Mutating a nanobody against a DUF3572 family protein

Target, a DUF3572 family protein from an unclassified Methylobacterium: MNRKSLQDDGSTRATAADHNLAVDVLGWMVADEDRLFPFLNATGLSPEDVRASLSDPAFLVGVLDHVMGDEPVLLACAQGLDIKPERIAAAWRRLSPQQSDEF

Starting nanobody, numbered sequentially along the chain: QVQLVETGGGLVQPGGSLKLSCAASGSISSLIAMGWYRQAPGKQRELVATMIRPTPLISEDSVKGRFTISRDNAKNTVYLQMNSLKPEDTAVYYCNAVRSNFYPPEYWGQGTQVTVSS

Co-folded model of the target and the binder:
């Protein structure tokens, strides 16, 4: 009934909620070794590096890049976090300062 | 500003157990991670375990299966349950917390000594 008070407002400016979502995506990924190890292998990171990088916005963008680059993973993540995949995509766009879509 | 208060360290015999607690206060609504590092004499500080929001991550293979991290959200407290302790677990254990989108992003407790020895 109470549909959505958490709907993304389409803003182009990243928010604390976007940063928190990127951290939640990371948490979903680290919860399962079948999700975590491909990410670690692709990036060359250790679990300690992951933890040390939480305060680095570029790292959080990289986490979202990983998920956005694989649609089955994106959909599984959205389901695991009980959110729409569009919410993840919106956070990714707002957190990615070099993205240009003026075309 | 975030303050971290650690408790639960001490001297324990090999095979024993300890439970560390870290309570956070202050501007805690923006915390995205809380966890534990340790530093043994002459070694670099290393991540032991952390809660990344609701998800645990255990960093050290040597502690997997022996240490468990958990959180009580109502008390803003994370716990490190340490079982089957070994002399190589002897270290100062530091609570660490990270805030989202703020400066400074990391906060440290003062540390609590864990000594595993007869």
């Amino acid at each position: 009934m109470n549909r959505k008070s958490l709907q993304d407002d389409g803003s182009t400016r990243a928010t604390a909620a976007d940063h928190n979502l990127a951290v939640d995506v990371l948490g979903w990924m680290v919860a399962d070794e079948d999700r975590l190890f491909p990410f670690l292998n692709a990036t060359g990171l250790s679990p300690e590096d992951v933890r040390a990088s939480l305060s680095d916005p570029a790292f959080l963008v990289g986490v979202l890049d990983h998920v956005m680059g694989d649609e089955p993973v994106l959909l599984a993540c959205a389901q695991g976090l009980d959110i729409k995949p569009e919410r993840i995509a919106a956070a990714w766009r707002r957190l990615s300062p070099q993205q240009s879509d003026e075309f | 500003q975030v303050q971290l208060v650690e408790t639960g360290g001490g001297l324990v015999q090999p095979g024993g157990s300890l439970k560390l607690s870290c309570a956070a206060s202050g501007s805690i609504s923006s915390l995205i991670a809380m966890g534990w590092y340790r530093q043994a004499p002459g070694k670099q500080r290393e991540l032991v375990a952390t809660m990344i929001r609701p998800t645990p991550l255990i960093s050290e293979d040597s502690v997997k299966g022996r240490f468990t991290i958990s959180r009580d959200n109502a008390k803003n407290t994370v716990y490190l349950q340490m079982n089957s302790l070994k002399p190589e677990d002897t270290a100062v254990y530091y609570c660490n917390a990270v805030r989202s989108n703020f400066y400074p992003p990391e906060y440290w407790g003062q540390g609590t000594q864990v000594t595993v020895s007869s």

All structures here are computed rather than measured, as is every gain or loss in binding.

1. Does mutating the binder's Thr50 to Glu and Asn96 to Glu increase, decrease or preserve binding? Predicted binding decreases greatly. Thr50 in CDR2 and Asn96 in CDR3 both hydrogen-bond to target Arg51. Glutamates might seem natural partners for an arginine, but this candidate cannot be placed reliably on the target. Two longer, charged side chains may crowd the site and repel each other. The starting nanobody remains the working design, which changes only when a candidate improves on it.

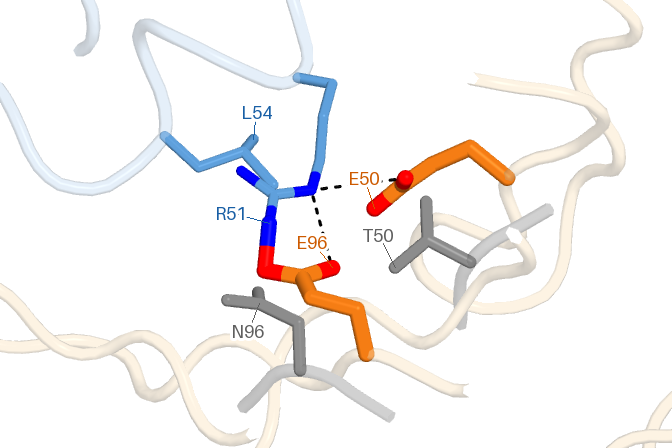
Thr50 to Glu and Asn96 to Glu near target Arg51 and Leu54, with old side chains gray, new ones orange and target residues blue. Throughout, dashed lines are the polar contacts of just the one model drawn; only those that persist from model to model count as bonds in the text.

2. Would one expect Arg53 to Asn to weaken binding? Yes, weaker binding is expected. Arg53 in CDR2 lies against target Asn20, Val23 and Asp24 and forms a salt bridge with the aspartate. With asparagine, no dependable model of the complex emerges, plausibly because it has neither the reach nor the charge of arginine.

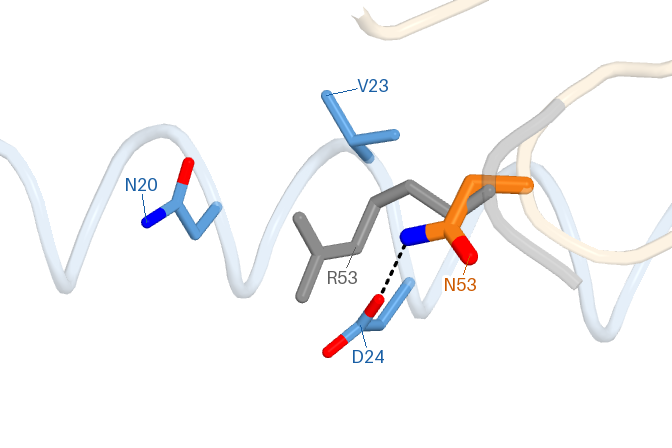
Arg53 to Asn beside target Asn20, Val23 and Asp24.

3. Does the Ser59 to Ala candidate outperform the working design? No, they are predicted to perform alike, and serine stays. Ser59 in CDR2 only grazes target Pro47 and Glu48, and alanine still brushes Pro47, so the hydroxyl seems to add little. Binder Glu106 loses its salt bridge to target Arg51 without evident cost.

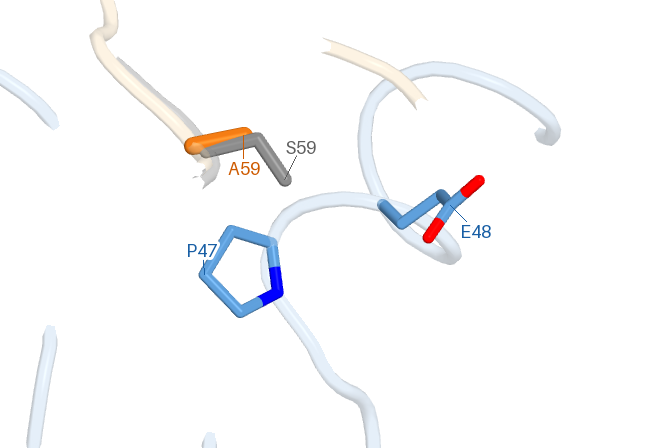
Ser59 to Ala beside target Pro47 and Glu48.

4. How does Arg53 to Tyr affect this binder? It is predicted to underperform the working design. Tyrosine is large enough to cover part of the helix around target Val23, but it cannot replace the salt bridge to Asp24. The candidate's position is uncertain, so blaming the lost charge is an inference.

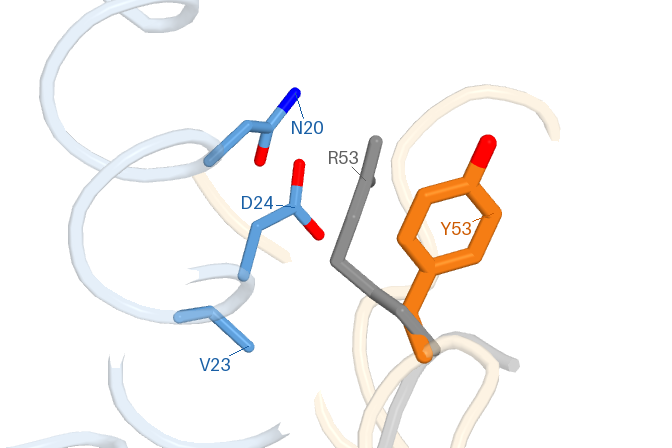
Arg53 to Tyr, laid onto the earlier design's pose, with target Asn20, Val23 and Asp24.

5. Is binding increased, decreased or unchanged by Ile52 to Leu? It is predicted to decrease. Either side chain at this CDR2 position rests against target Leu54, and binder Arg53 even gains a hydrogen bond to target Asn20. The contacts do not explain the loss, though isoleucine's branching may fit better.

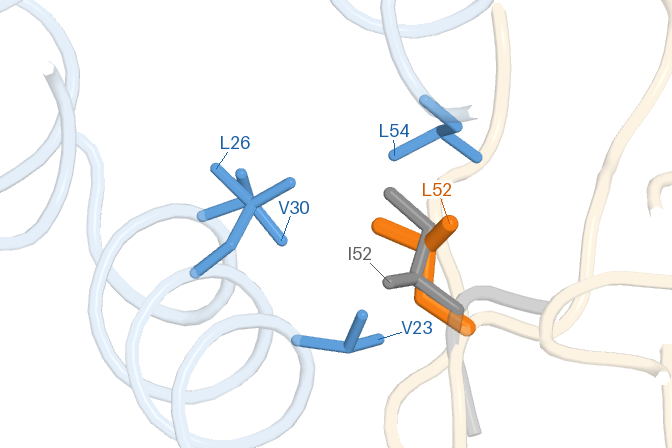
Ile52 to Leu among target Val23, Leu26, Val30 and Leu54.

6. Would one anticipate weaker binding from Val98 to Leu? No, better binding is predicted, and this candidate becomes the working design. Val98 in CDR3 hardly reaches target Arg51 and Ser55, whereas the longer leucine packs against Arg51 and Leu54. Binder Ala33 also meets Arg51. The fuller packing apparently outweighs the loss of hydrogen bonds from binder Thr50 and Ser100 to target Arg51 and Asn20, and of binder Pro105's contact with target Ser55.

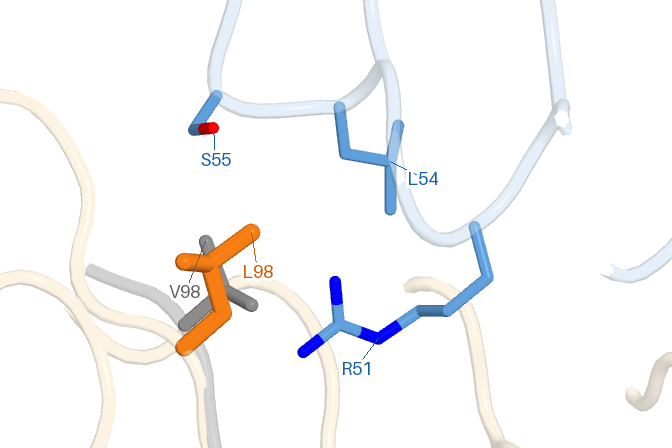
Val98 to Leu beside target Arg51, Leu54 and Ser55.

7. Does Ser100 to Lys improve on the working design? No, it is predicted to underperform. Ser100 in CDR3 now hydrogen-bonds to target His19. Lysine gives that up and only skims target Ala16 and Asn20, while binder Arg53 packs less closely against target Asp24. A long, charged side chain seems to find no useful partner here.

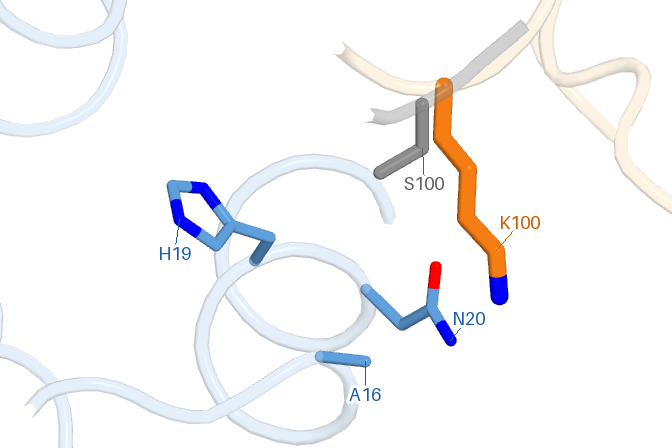
Ser100 to Lys near target Ala16, His19 and Asn20.

8. What does Asn96 to Trp do to this binder? The candidate is predicted to fall far below the working design. Asparagine offers target Arg51 a compact hydrogen-bond acceptor. Tryptophan has no equivalent oxygen and may be too bulky for the site, although no trustworthy bound structure is available to confirm this.

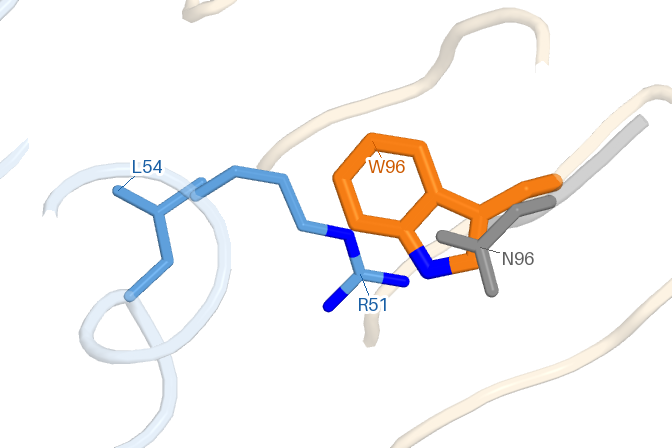
Asn96 to Trp beside target Arg51 and Leu54.

9. Do Asn96 to Gln and Ser100 to Ile together raise, lower or preserve binding? They lower predicted binding sharply. Gln96 still hydrogen-bonds to target Arg51, and Ile100 trades the hydrogen bond to target His19 for packing. Hydrogen bonds appear elsewhere, but Arg51 loses its contact with binder Ala33 and its salt bridge with binder Glu106. The longer amide may disturb that cluster, though neither mutation is tested alone.

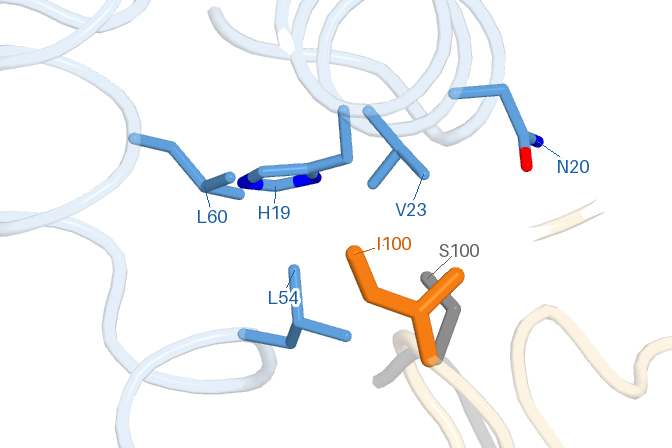
Ser100 to Ile near target His19, Asn20 and Val23.

10. Should one expect Ile52 to Leu with Leu98 to Ala to bind less well? Yes, much weaker binding is expected, and the complex cannot be modelled with confidence. Both original side chains touch target Leu54, and Leu98 also covers target Arg51. Leu52 is already unfavorable alone, and shortening Leu98 probably removes useful packing from the same patch.

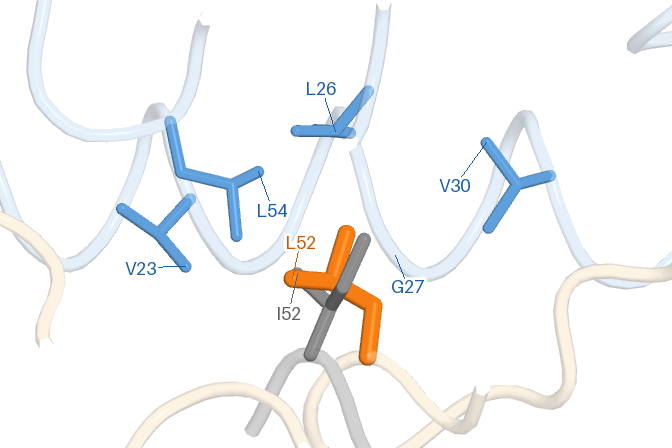
Ile52 to Leu among target Val23, Leu26, Gly27, Val30 and Leu54.

11. Does the Ser100 to Gln candidate outperform the working design? No, their predicted binding is alike, so serine is kept. Glutamine loses the hydrogen bond to target His19 and only brushes His19, Asn20 and Val23. New hydrogen bonds from binder Arg53 to target Asn20 and from binder Thr55 to the backbone of target Gly27 may compensate. The lost His19 bond alone therefore seems insufficient to explain the lysine result.

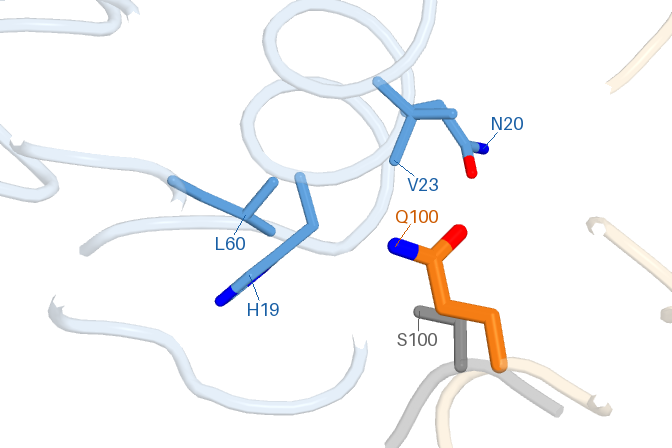
Ser100 to Gln near target His19, Asn20, Val23 and Leu60.

12. How does Ser59 to Glu compare with the working design? It is predicted to bind far less well. Glutamate makes more contact than serine, lying against target Pro47 and hydrogen-bonding to the backbone of target Glu48. However, it also brings a negative charge beside that acidic residue. Repulsion or the cost of shedding water could explain why it fares badly where alanine is tolerated.

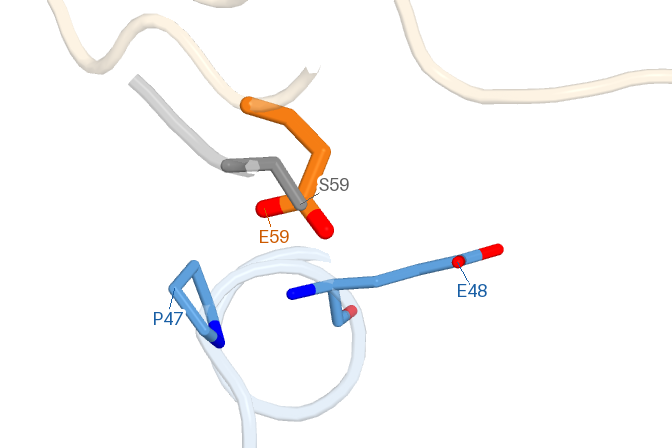
Ser59 to Glu beside target Pro47 and Glu48.

13. Is binding increased, decreased or unchanged by Arg53 to Thr with Glu106 to Gln? Predicted binding is greatly decreased, and the binder finds no convincing placement. The mutations remove the charges behind two salt bridges, from Arg53 to target Asp24 and from Glu106 in CDR3 to target Arg51. Other Arg53 replacements hurt on their own, so the share due to Glu106 is unknown.

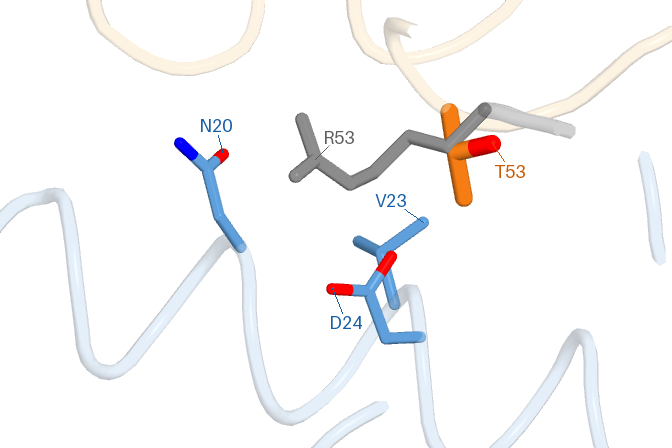
Arg53 to Thr, laid onto the earlier design's pose, with target Asn20, Val23 and Asp24.

14. Would one anticipate weaker binding from Ile32 to Leu with Leu57 to Phe? Yes, weaker binding is predicted. Position 32 in CDR1 keeps its contact with target Val23. At position 57 in CDR2, leucine touches target Pro47 and Val50, while phenylalanine touches Val30 and Val50. The binder's framework Leu47 also parts from target Glu48. Hydrophobic character is conserved, so shape probably matters at one or both sites.

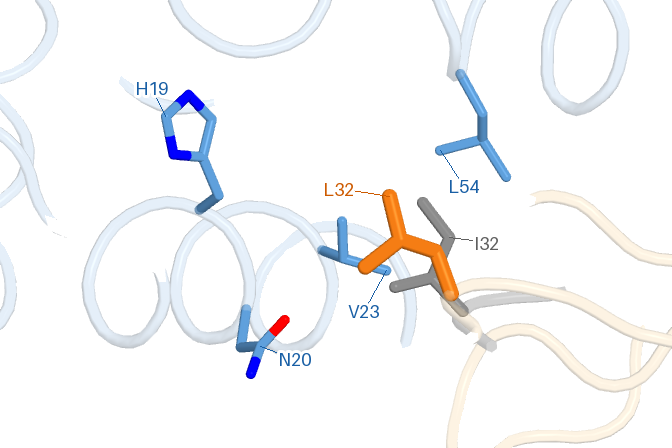
Ile32 to Leu near target His19, Asn20, Val23 and Leu54.

15. Does a candidate with Thr55 to Ser and Tyr103 to Phe outperform the working design? Yes, it is predicted to, and both mutations are carried forward. In CDR2, the binder's new Ser55 keeps threonine's packing against target Gly27 and Ala31 and adds a hydrogen bond to the Gly27 backbone. Binder Ile52 gains contact with target Leu26, while binder Arg53 loses some with Asp24. Position 103 in CDR3 makes no lasting contact with either ring. A smaller side chain may nestle better against glycine, but the credit cannot be divided.

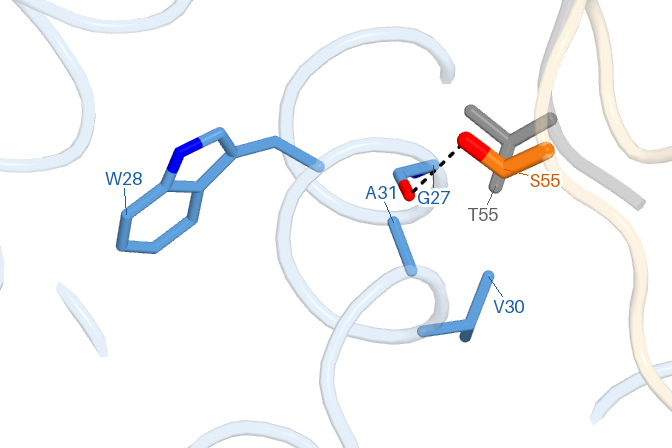
Thr55 to Ser beside target Gly27, Trp28, Val30 and Ala31.

16. How do Leu57 to Ala and Phe102 to Met affect this binder? It is predicted to underperform by a wide margin. Alanine loses leucine's contact with target Pro47, while position 102 in CDR3 has no steady contact before or after. Binder Pro54 and Pro56 now touch the target, but binder Ile52, Arg53 and Ser55 lose interactions with target Leu26, Val23 and Gly27, respectively. Leu57 may help seat CDR2, though an effect of Met102 cannot be excluded.

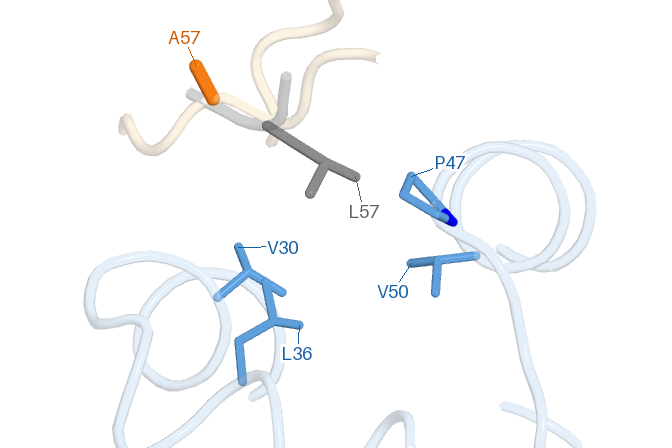
Leu57 to Ala among target Val30, Leu36, Pro47 and Val50.

17. Do Ile32 to Met and Pro56 to Tyr raise, lower or preserve binding? They lower predicted binding severely, leaving the bound arrangement unresolved. Ile32 normally sits against target Val23, and Pro56 in CDR2 just reaches target Val30. Flexible methionine may pack less snugly, or replacing rigid proline with a large ring may reshape the loop.

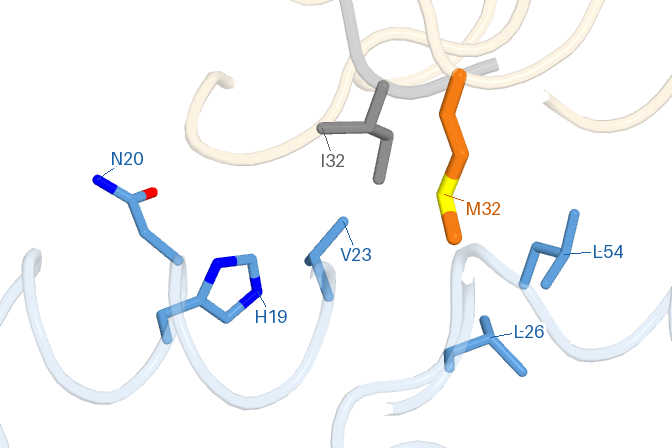
Ile32 to Met near target His19, Val23, Leu26 and Leu54.

18. Would one expect Arg53 to Pro to weaken binding? Yes, far weaker binding is expected. Proline forfeits the salt bridge to target Asp24 and the packing against Val23, making only glancing contact with Asp24 and Gly27. New contacts from binder Pro54 and Ser55 to target Gly27 and Val30 apparently do not compensate, and consecutive prolines may also constrain the loop.

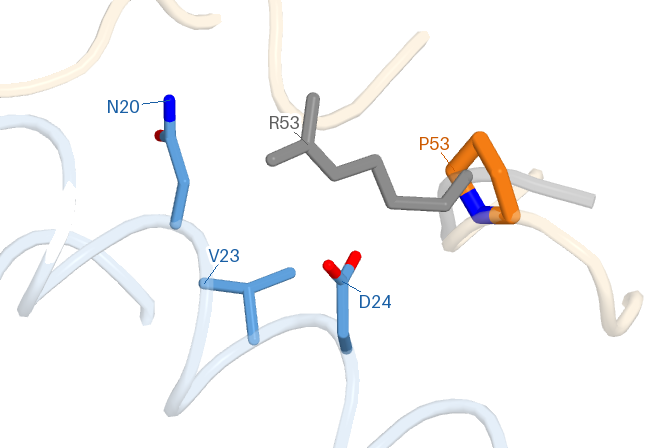
Arg53 to Pro beside target Asn20, Val23 and Asp24.

19. Does Pro54 to Ala improve on the working design? Yes, it is predicted to bind better, and the mutation is kept. Neither residue at this CDR2 position holds a contact with the target. However, binder Ser55 gains packing against target Val30, and binder Leu47 gains a backbone hydrogen bond to target Glu48. The benefit seems indirect, perhaps because removing the proline ring lets the loop settle.

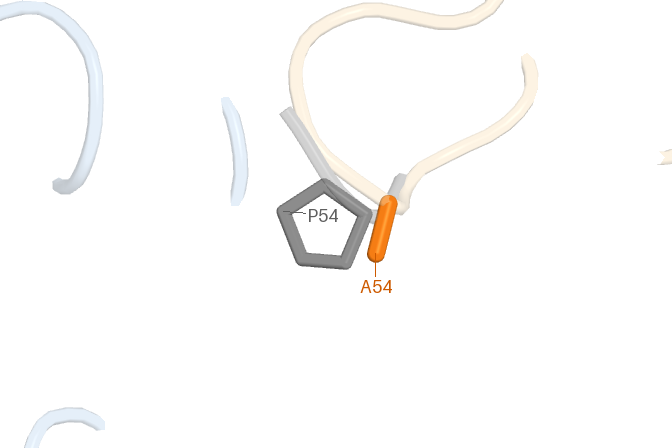
Pro54 to Ala, with no target residue close enough to be drawn.

The best design combines Pro54 to Ala, Thr55 to Ser, Val98 to Leu and Tyr103 to Phe. Its interface is modelled with confidence, and it is predicted to bind far better than the starting nanobody.

Its sequence is: QVQLVETGGGLVQPGGSLKLSCAASGSISSLIAMGWYRQAPGKQRELVATMIRASPLISEDSVKGRFTISRDNAKNTVYLQMNSLKPEDTAVYYCNALRSNFFPPEYWGQGTQVTVSS

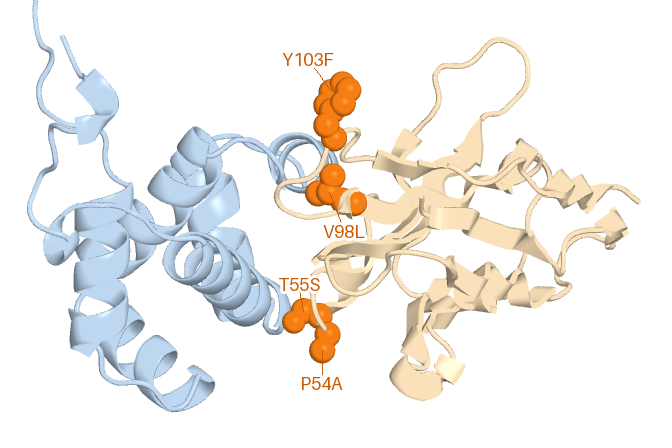
The whole final complex, with the target pale blue, the binder pale orange and side chains that differ from the start as orange spheres.

Against this target, the predictions favor surrounding Arg51 with both packing and polar partners. Binder Ala33, Leu47, Thr50 and Leu98 lie against it, compact Asn96 supplies a hydrogen bond, and Glu106 supplies a salt bridge. They also favor aliphatic side chains of a particular shape, with binder Ile32, Ile52 and Leu98 around target Leu54, and binder Leu57 against target Val30, Pro47 and Val50.

In CDR2, they favor arginine at position 53 to pair with target Asp24, alanine over proline at 54, and probably a small hydroxyl side chain at 55 facing target Gly27. Binder position 100 accepts neutral, polar serine or glutamine near target His19. Binder Lys64 forms a salt bridge with target Glu33 in the final model, but its contribution is untested.

The predictions argue against replacing binder Arg53, swapping Ile52 for leucine, or placing glutamate at 59 or lysine at 100. Every candidate that enlarges Asn96, or shortens Leu57 or Leu98 to alanine, is also predicted to bind far worse, although most of these carry a second mutation.